Researcher: The target is a secretion system C-terminal sorting domain-containing protein from Prevotellaceae, possibly just one domain of it. The site combines strands near its C-terminus, the turn between them and its N-terminal stretch. The binder is an antibody Fv, with heavy (HC) and light (LC) chains each numbered sequentially.

Target sequence: MRMPSATQVAADYEDRVVTVGISRYTGNVQVYVYDANGIVVGYTVSSISGSGTVTLDTSNLPQGDYTLCIILDNATYSGEFLI

Starting design: VH: EVQLQQSGVELVRAGSSVKMSCKASGYTFTDYAMNWVKQRPGQGLEWIGYNYAGFGMTAYNEKFKGKTTLTVDKSSSTAYMQLRSLTSEDSAVYFCARSYYEDDETIIDYWGQGTTLTVSS VL: DIQMTQIPSSLSASLGDRVSISCRASQDIEDELNWYQQKPDGTIKLLIYFASKLHSGVPSRFSGSGSGTDYSLTISNLEQEDIATYFCQQLYIVPYTFGGGTKLEIK

Co-folded model of the target and the binder:
């Protein structure tokens, strides 16, 4: 059975926190959250050595559609989520 | 039987945009990612990025991030790639190819026939 | 980015021959390497995945080997239909880079 489950970059939203897991990477990571109007409503930056996680608190964000954007040195990932 | 049917030959002017398609059949579209690959004449292959139709994220090679937008239409099992601000460097054959992730490995297993893009001045 | 060095860039061989194509990665890719065949009409098919696993429907005269940074594709008993360009690709770290290709001709 083939299922997409794990990748070099994976994200999860649970308990009002966005969690980004990163593997096979050393460098800076920028994480943005955009609202439905394209306005930045969350931002953090971290350094990863080999692997790590980055979290972003969304407790103060209203219900709605959001876009997560994760920027590595050589790649950009994006995905949508609901609060 | 898995099939990826790509849209036809594109002849477009420099500075414009183009959107090409890759229609999938023979499998559950939302279980797989769709990759896009560029091949210039006499050149090697370059990976552009992938997009999941279901659960998962879109990934872009940084070289192509400002050039490309990858989207899907679940209802038609079709993946799209838009190229913007076209130049002669964008003239190439573009392939779609599906992939999945299993046992900590990524496998790209089936390819479309390619779409030839020619950018004229 | 991981660089993939593929040699030779071209080769010519006879029907029935055994040939090998080399692919070297700029860092350990932990066997996350595919081999592809591109026919003269431009169509591309997967031959080998995870360095050594044969894709369904691919003749057993194709085999893959190697580990770490050094990988090989071997074709035994060359047939007319094997006229193609062969590419390796690492799938360890995005961007998923390709080797430069090996054009195989049958003389």

Modeller: All the structures are model-generated, and the effects on binding are predicted from them, not measured. At the start, HC CDR-H2 and the adjoining framework run alongside target N74 to S78, making backbone hydrogen bonds. On the other chain, LC E32 forms a salt bridge with target R24, and CDR-L3 meets that arginine too.

Researcher: What does the replacement LC I93S do in the first round?

Modeller: It gives a much poorer predicted binder, so the starting design remains the working design. The isoleucine, in CDR-L3, rests against target R24, while the serine variant cannot be placed reliably on the target. Losing that nonpolar surface may matter in this background, but there are no new contacts to check the idea against.

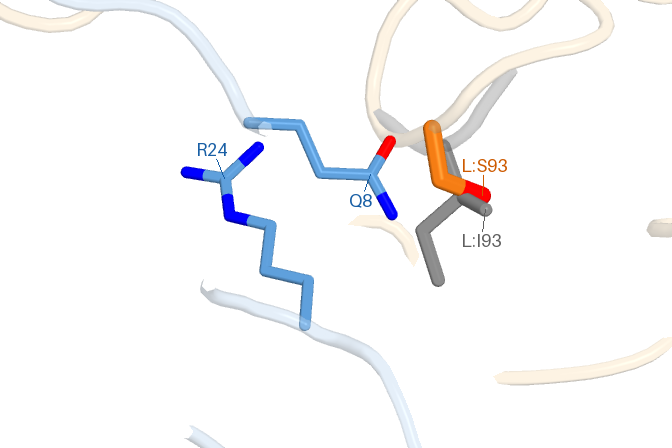
LC I93S near target Q8 and R24, overlaid on the earlier design's pose, with the old side chain gray, the new one orange and target residues blue. Here and below, any dashes link polar atoms that lie close in one sampled model; some don't hold up in repeat predictions, and the text doesn't count them.

Researcher: And HC F55Y, in CDR-H2?

Modeller: That is a better predicted binder and becomes the working design. The phenylalanine only grazes target P4, whereas the tyrosine lies against R2, M3 and P4. HC Y50 also gains contact with target M3, and HC Y101 with P4. The hydroxyl may suit the exposed edge of this loop while the ring covers its nonpolar parts, though no hydrogen bond appears.

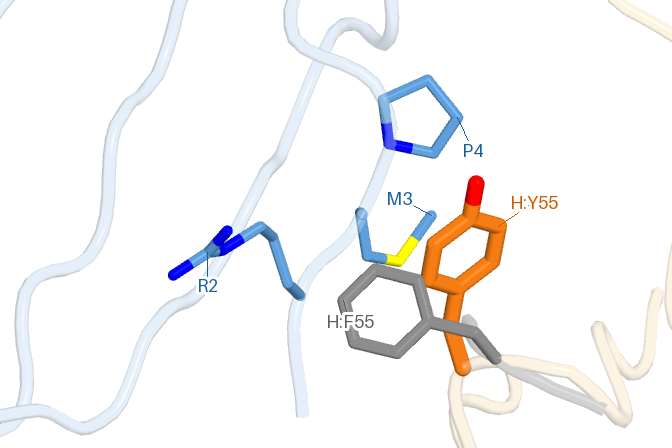
HC F55Y beside target R2, M3 and P4.

Researcher: How does LC Y92L fare?

Modeller: It is a far poorer predicted binder and is dropped. Like tyrosine, leucine touches target R24 and keeps the hydrogen bond made through its backbone, so local contacts don't explain the drop. Elsewhere, HC Y50, Y55 and D104 lose target M3, P4 and A6 respectively, while HC Y101 picks up M3. The ring may help set the angle of the whole Fv.

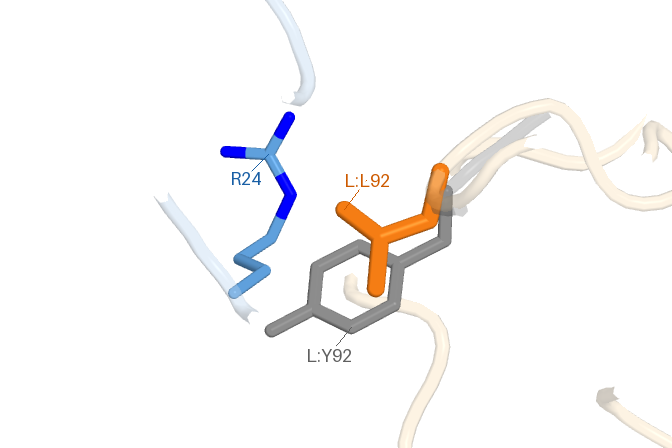
LC Y92L beside target R24.

Researcher: What about HC M57F?

Modeller: The variant is about as good a predicted binder as the working design, which stays as it is. Methionine here touches target M1, M3 and S78. Phenylalanine keeps those and adds A11, Y77 and G79, while HC Y50 loses target M3. The strand surface evidently has room for a ring, but wider contact alone brings no predicted gain.

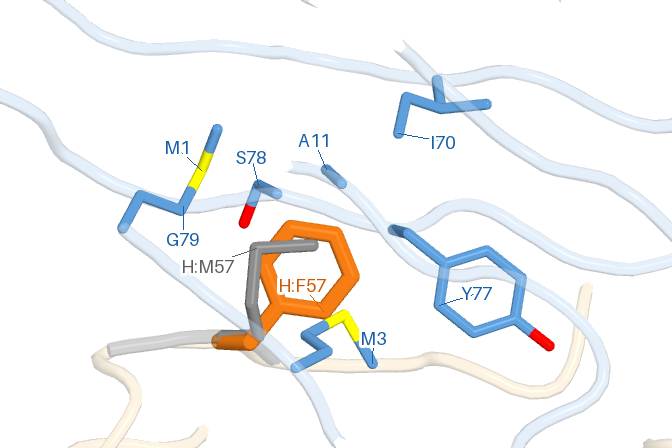
HC M57F among target M1, M3, A11, I70, Y77, S78 and G79.

Researcher: Suppose HC G56S, M57F and T58I come together with LC I93S?

Modeller: The result is a better predicted binder, and all four replacements enter the working design. HC G56 merely brushes the target strand, but S56 makes a backbone hydrogen bond with target E80. HC F57 covers target M3, V9, I70, Y77, S78 and G79, and HC I58 retains threonine's backbone bond to target S78. LC S93 has only faint contact with target Q8 and R24, where isoleucine sat against both. LC V94 gains a bond to target N74 as LC D1 loses one.

Extended strand pairing plus a ring over a hydrophobic patch could explain the gain, but no single replacement can take the credit. LC I93S is very costly alone in the starting design, so its effect seems to depend on context.

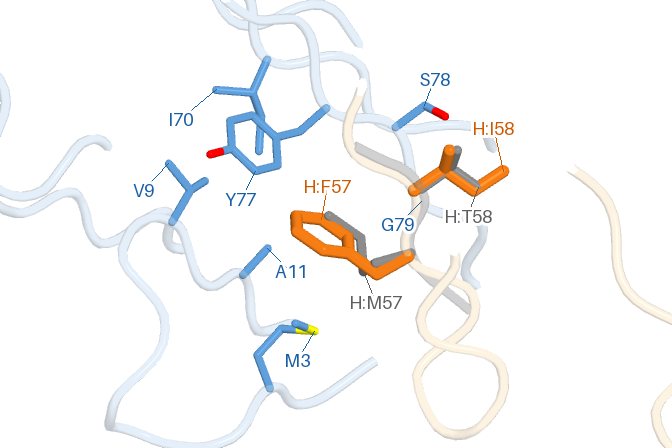
HC M57F and T58I with target M3, V9, A11, I70, Y77, S78 and G79.

Researcher: Does reversing a charge with HC E105K matter?

Modeller: It makes neither a better nor a poorer predicted binder, and it is not kept. Neither side chain at this CDR-H3 position has steady contact with the target, which fits the indifference to charge. A hydrogen bond appears between LC S93 and target Q8, without evident benefit.

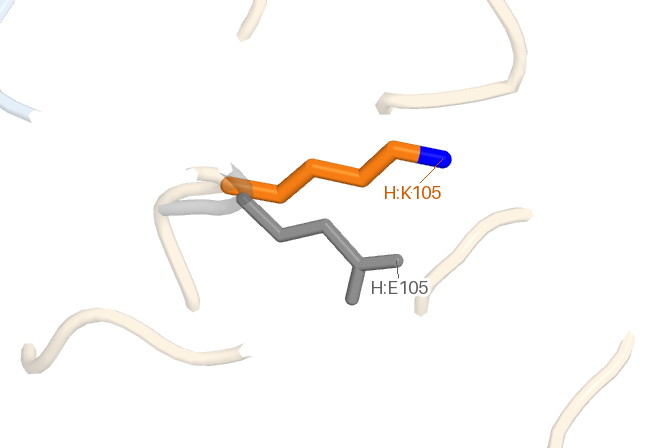
HC E105K, with no target residue close enough to be drawn.

Researcher: Next comes HC A53S, Y55F, F57T and I58V.

Modeller: Together they make a much poorer predicted binder, and the working design stands. No dependable pose emerges. HC A53 has no steady contact to lose, and valine could in principle keep the backbone bond at HC 58. The likelier costs are undoing the favorable tyrosine at HC 55 and replacing the ring over target V9, I70 and Y77 with a small polar side chain.

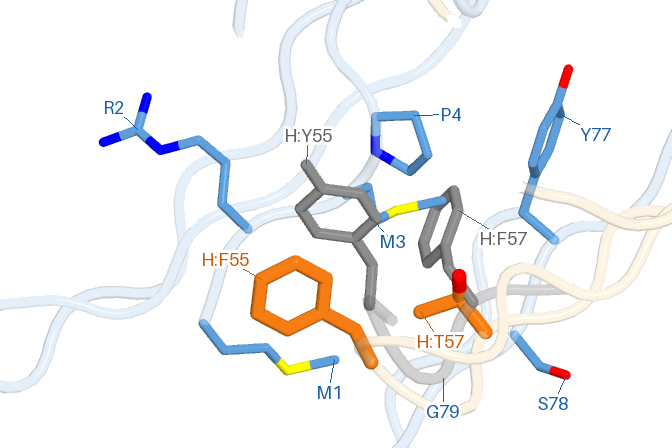
HC F57T and Y55F near target M1 to P4 and Y77 to G79.

Researcher: What happens with HC Y55M, HC Y101Q and LC Y92Q?

Modeller: This combination is a far poorer predicted binder and is set aside. Its position on the target is uncertain. In the working design, HC Y55 covers target R2 to P4, HC Y101 touches target T7, and LC Y92 lies against target R24. Flexible side chains probably replace those flat rings badly, though their separate effects can't be untangled.

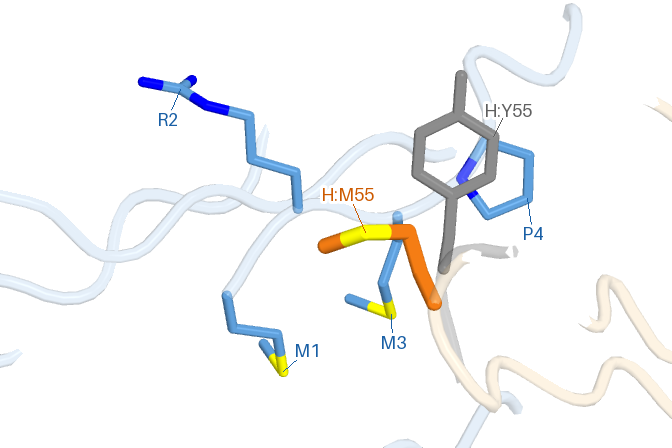
HC Y55M near target M1, R2, M3 and P4.

Researcher: And HC I58V and A59S with LC L91F and V94R?

Modeller: A much poorer predicted binder results, with no trustworthy pose, so none is retained. Beforehand, HC I58 pairs with target S78, HC A59 sits against target Y77, LC L91 skims target R24, and the LC V94 backbone bonds to target Q8 and N74. A long, charged arginine could crowd that junction, and serine adds polarity beside a ring, but both are inferences.

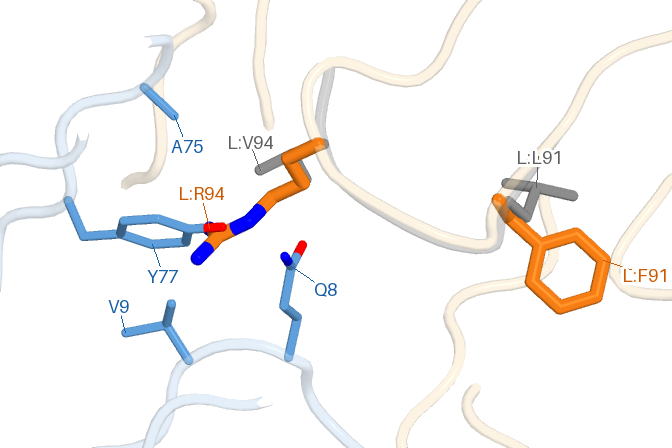
LC V94R and L91F overlaid on the earlier design's pose, with target Q8, V9, A75 and Y77.

Researcher: How about HC Y50W and Y52N with LC L91Y and V94P?

Modeller: That variant is a poorer predicted binder, and the working design is unchanged. HC W50 grazes target Y77 just as tyrosine does. HC Y52 lies against target M3 and P4, but asparagine hardly reaches P4, and LC Y91 loses leucine's slight contact with target R24. LC P94 touches target Q8 and A75 and keeps the bond to N74 but not to Q8, consistent with proline lacking a backbone NH.

Elsewhere, HC E62 and LC P95 no longer nestle against target N74, and HC Y101 shifts from target T7 to P4. Any of these losses could contribute.

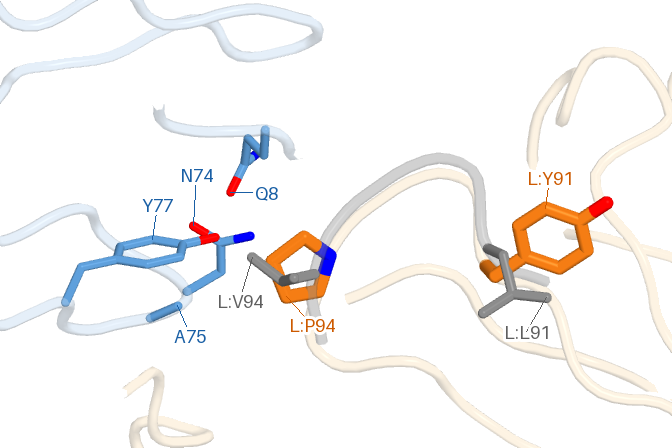
LC V94P and L91Y with target Q8, N74, A75 and Y77.

Researcher: What does HC Y101R do by itself?

Modeller: It yields a poorer predicted binder, so tyrosine stays. The ring contacts target T7, whereas arginine contacts A6, and HC Y52 loses target M3. This short stretch offers no acidic partner for the charge, which may be why a ring suits it better.

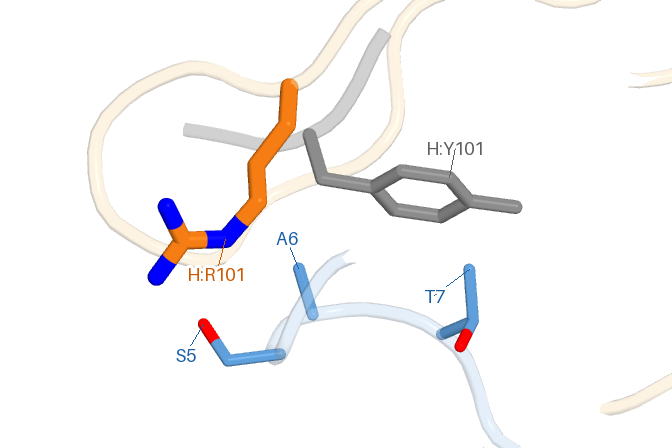
HC Y101R beside target S5, A6 and T7.

Researcher: Consider HC I58M with LC Y92E and P95I.

Modeller: It is a far poorer predicted binder and is not carried forward. No reliable placement shows what becomes of the contacts of HC I58 with target S78, LC Y92 with target R24, or LC P95 with target N74. Glutamate might seem a natural partner for R24, but it removes the ring and adds charge where LC E32 already supplies it. Losing proline may also loosen CDR-L3.

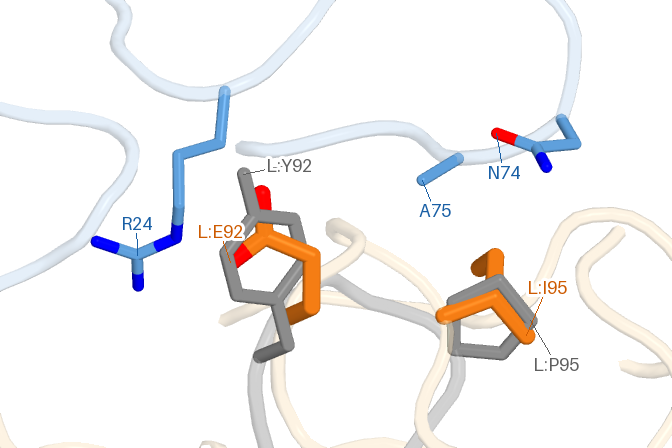
LC Y92E and P95I with target R24, N74 and A75.

Researcher: What comes of HC A33I, S56N and E105K?

Modeller: They give a better predicted binder, and all three join the working design. HC 33, in CDR-H1, and HC 105 have no steady target contact before or after. HC N56 gives up serine's backbone bond to target E80 and only brushes S78 to E80, while HC Y52 trades target M3 for T7. These contacts don't explain the gain. Isoleucine might support the neighboring loops, but it is never tested alone, and E105K alone makes no clear difference.

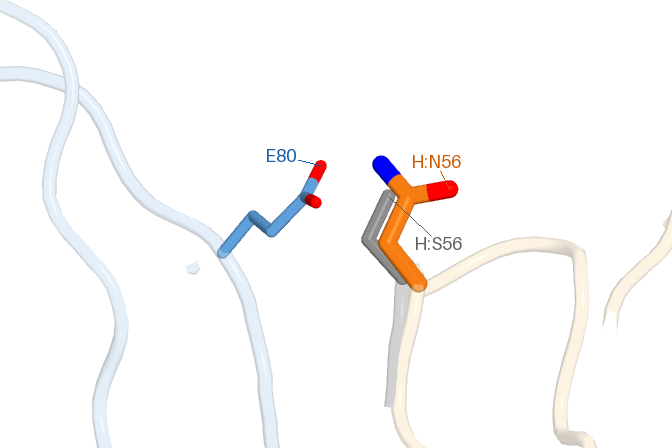
HC S56N beside target E80.

Researcher: What if HC F57L, I58L, A59L and Y101L are combined?

Modeller: The outcome is a much poorer predicted binder, leaving the working design in place. The variant has no credible pose. It gives up the HC F57 ring on the strand surface and the HC Y101 ring on target A6 and T7, changes the strand-pairing residue at HC 58, and adds bulk at HC 59 against target Y77. Leucine is hydrophobic, so shape may be the difficulty.

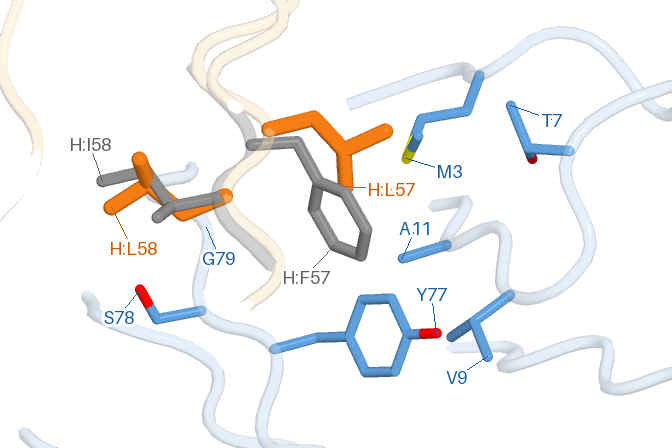
HC F57L and I58L overlaid on the earlier design's pose, with target M3, T7, V9, A11 and Y77 to G79.

Researcher: And HC A59Q alone?

Modeller: That too is a far poorer predicted binder, and alanine stays. Its methyl group sits against target Y77, between the backbone bonds made by HC I58 and Y60, while the glutamine variant cannot be positioned with confidence. The spot probably needs something small and nonpolar, which also fits the poor showing of the combinations containing serine or leucine there.

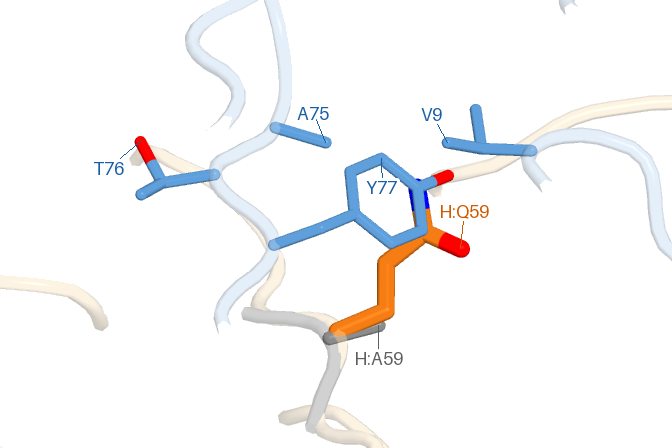
HC A59Q overlaid on the earlier design's pose, with target V9, A75, T76 and Y77.

Researcher: Which design is best overall?

Modeller: The one from round thirteen, a far better predicted binder than the start, with a confidently modelled interface. It carries HC A33I, F55Y, G56N, M57F, T58I and E105K, plus LC I93S.

Final design: VH: EVQLQQSGVELVRAGSSVKMSCKASGYTFTDYIMNWVKQRPGQGLEWIGYNYAGYNFIAYNEKFKGKTTLTVDKSSSTAYMQLRSLTSEDSAVYFCARSYYEDDKTIIDYWGQGTTLTVSS VL: DIQMTQIPSSLSASLGDRVSISCRASQDIEDELNWYQQKPDGTIKLLIYFASKLHSGVPSRFSGSGSGTDYSLTISNLEQEDIATYFCQQLYSVPYTFGGGTKLEIK

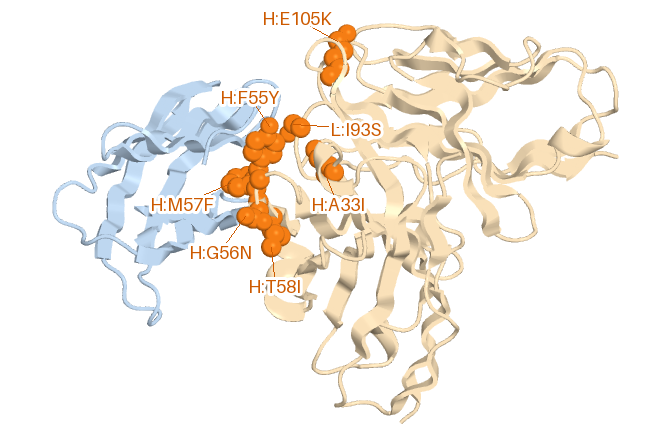
The whole final complex, with the target pale blue, the binder pale orange and side chains that differ from the start as orange spheres.

Researcher: So what does this target want from a binder?

Modeller: The predictions favor backbone pairing along its strand: HC I58 with target S78, HC Y60 with T76 and HC E62 with N74, helped by polar contacts from HC E62 and K65 to T76. Beside that, they favor a large hydrophobic residue at HC 57 over target V9, I70 and Y77, and a small alanine at HC 59.

The target's N-terminal loop is best matched by tyrosines at HC 55 and 101, and probably at HC 52. Target R24 is met by the acidic LC E32 and the aromatic LC Y92, while LC V94 and P95 hold CDR-L3 against target Q8 and N74.

The predictions argue against a larger or polar residue at HC 59, arginine at HC 101 and removing the ring at LC 92. They also caution against judging a replacement by its added contacts, or assuming it behaves the same way in every background.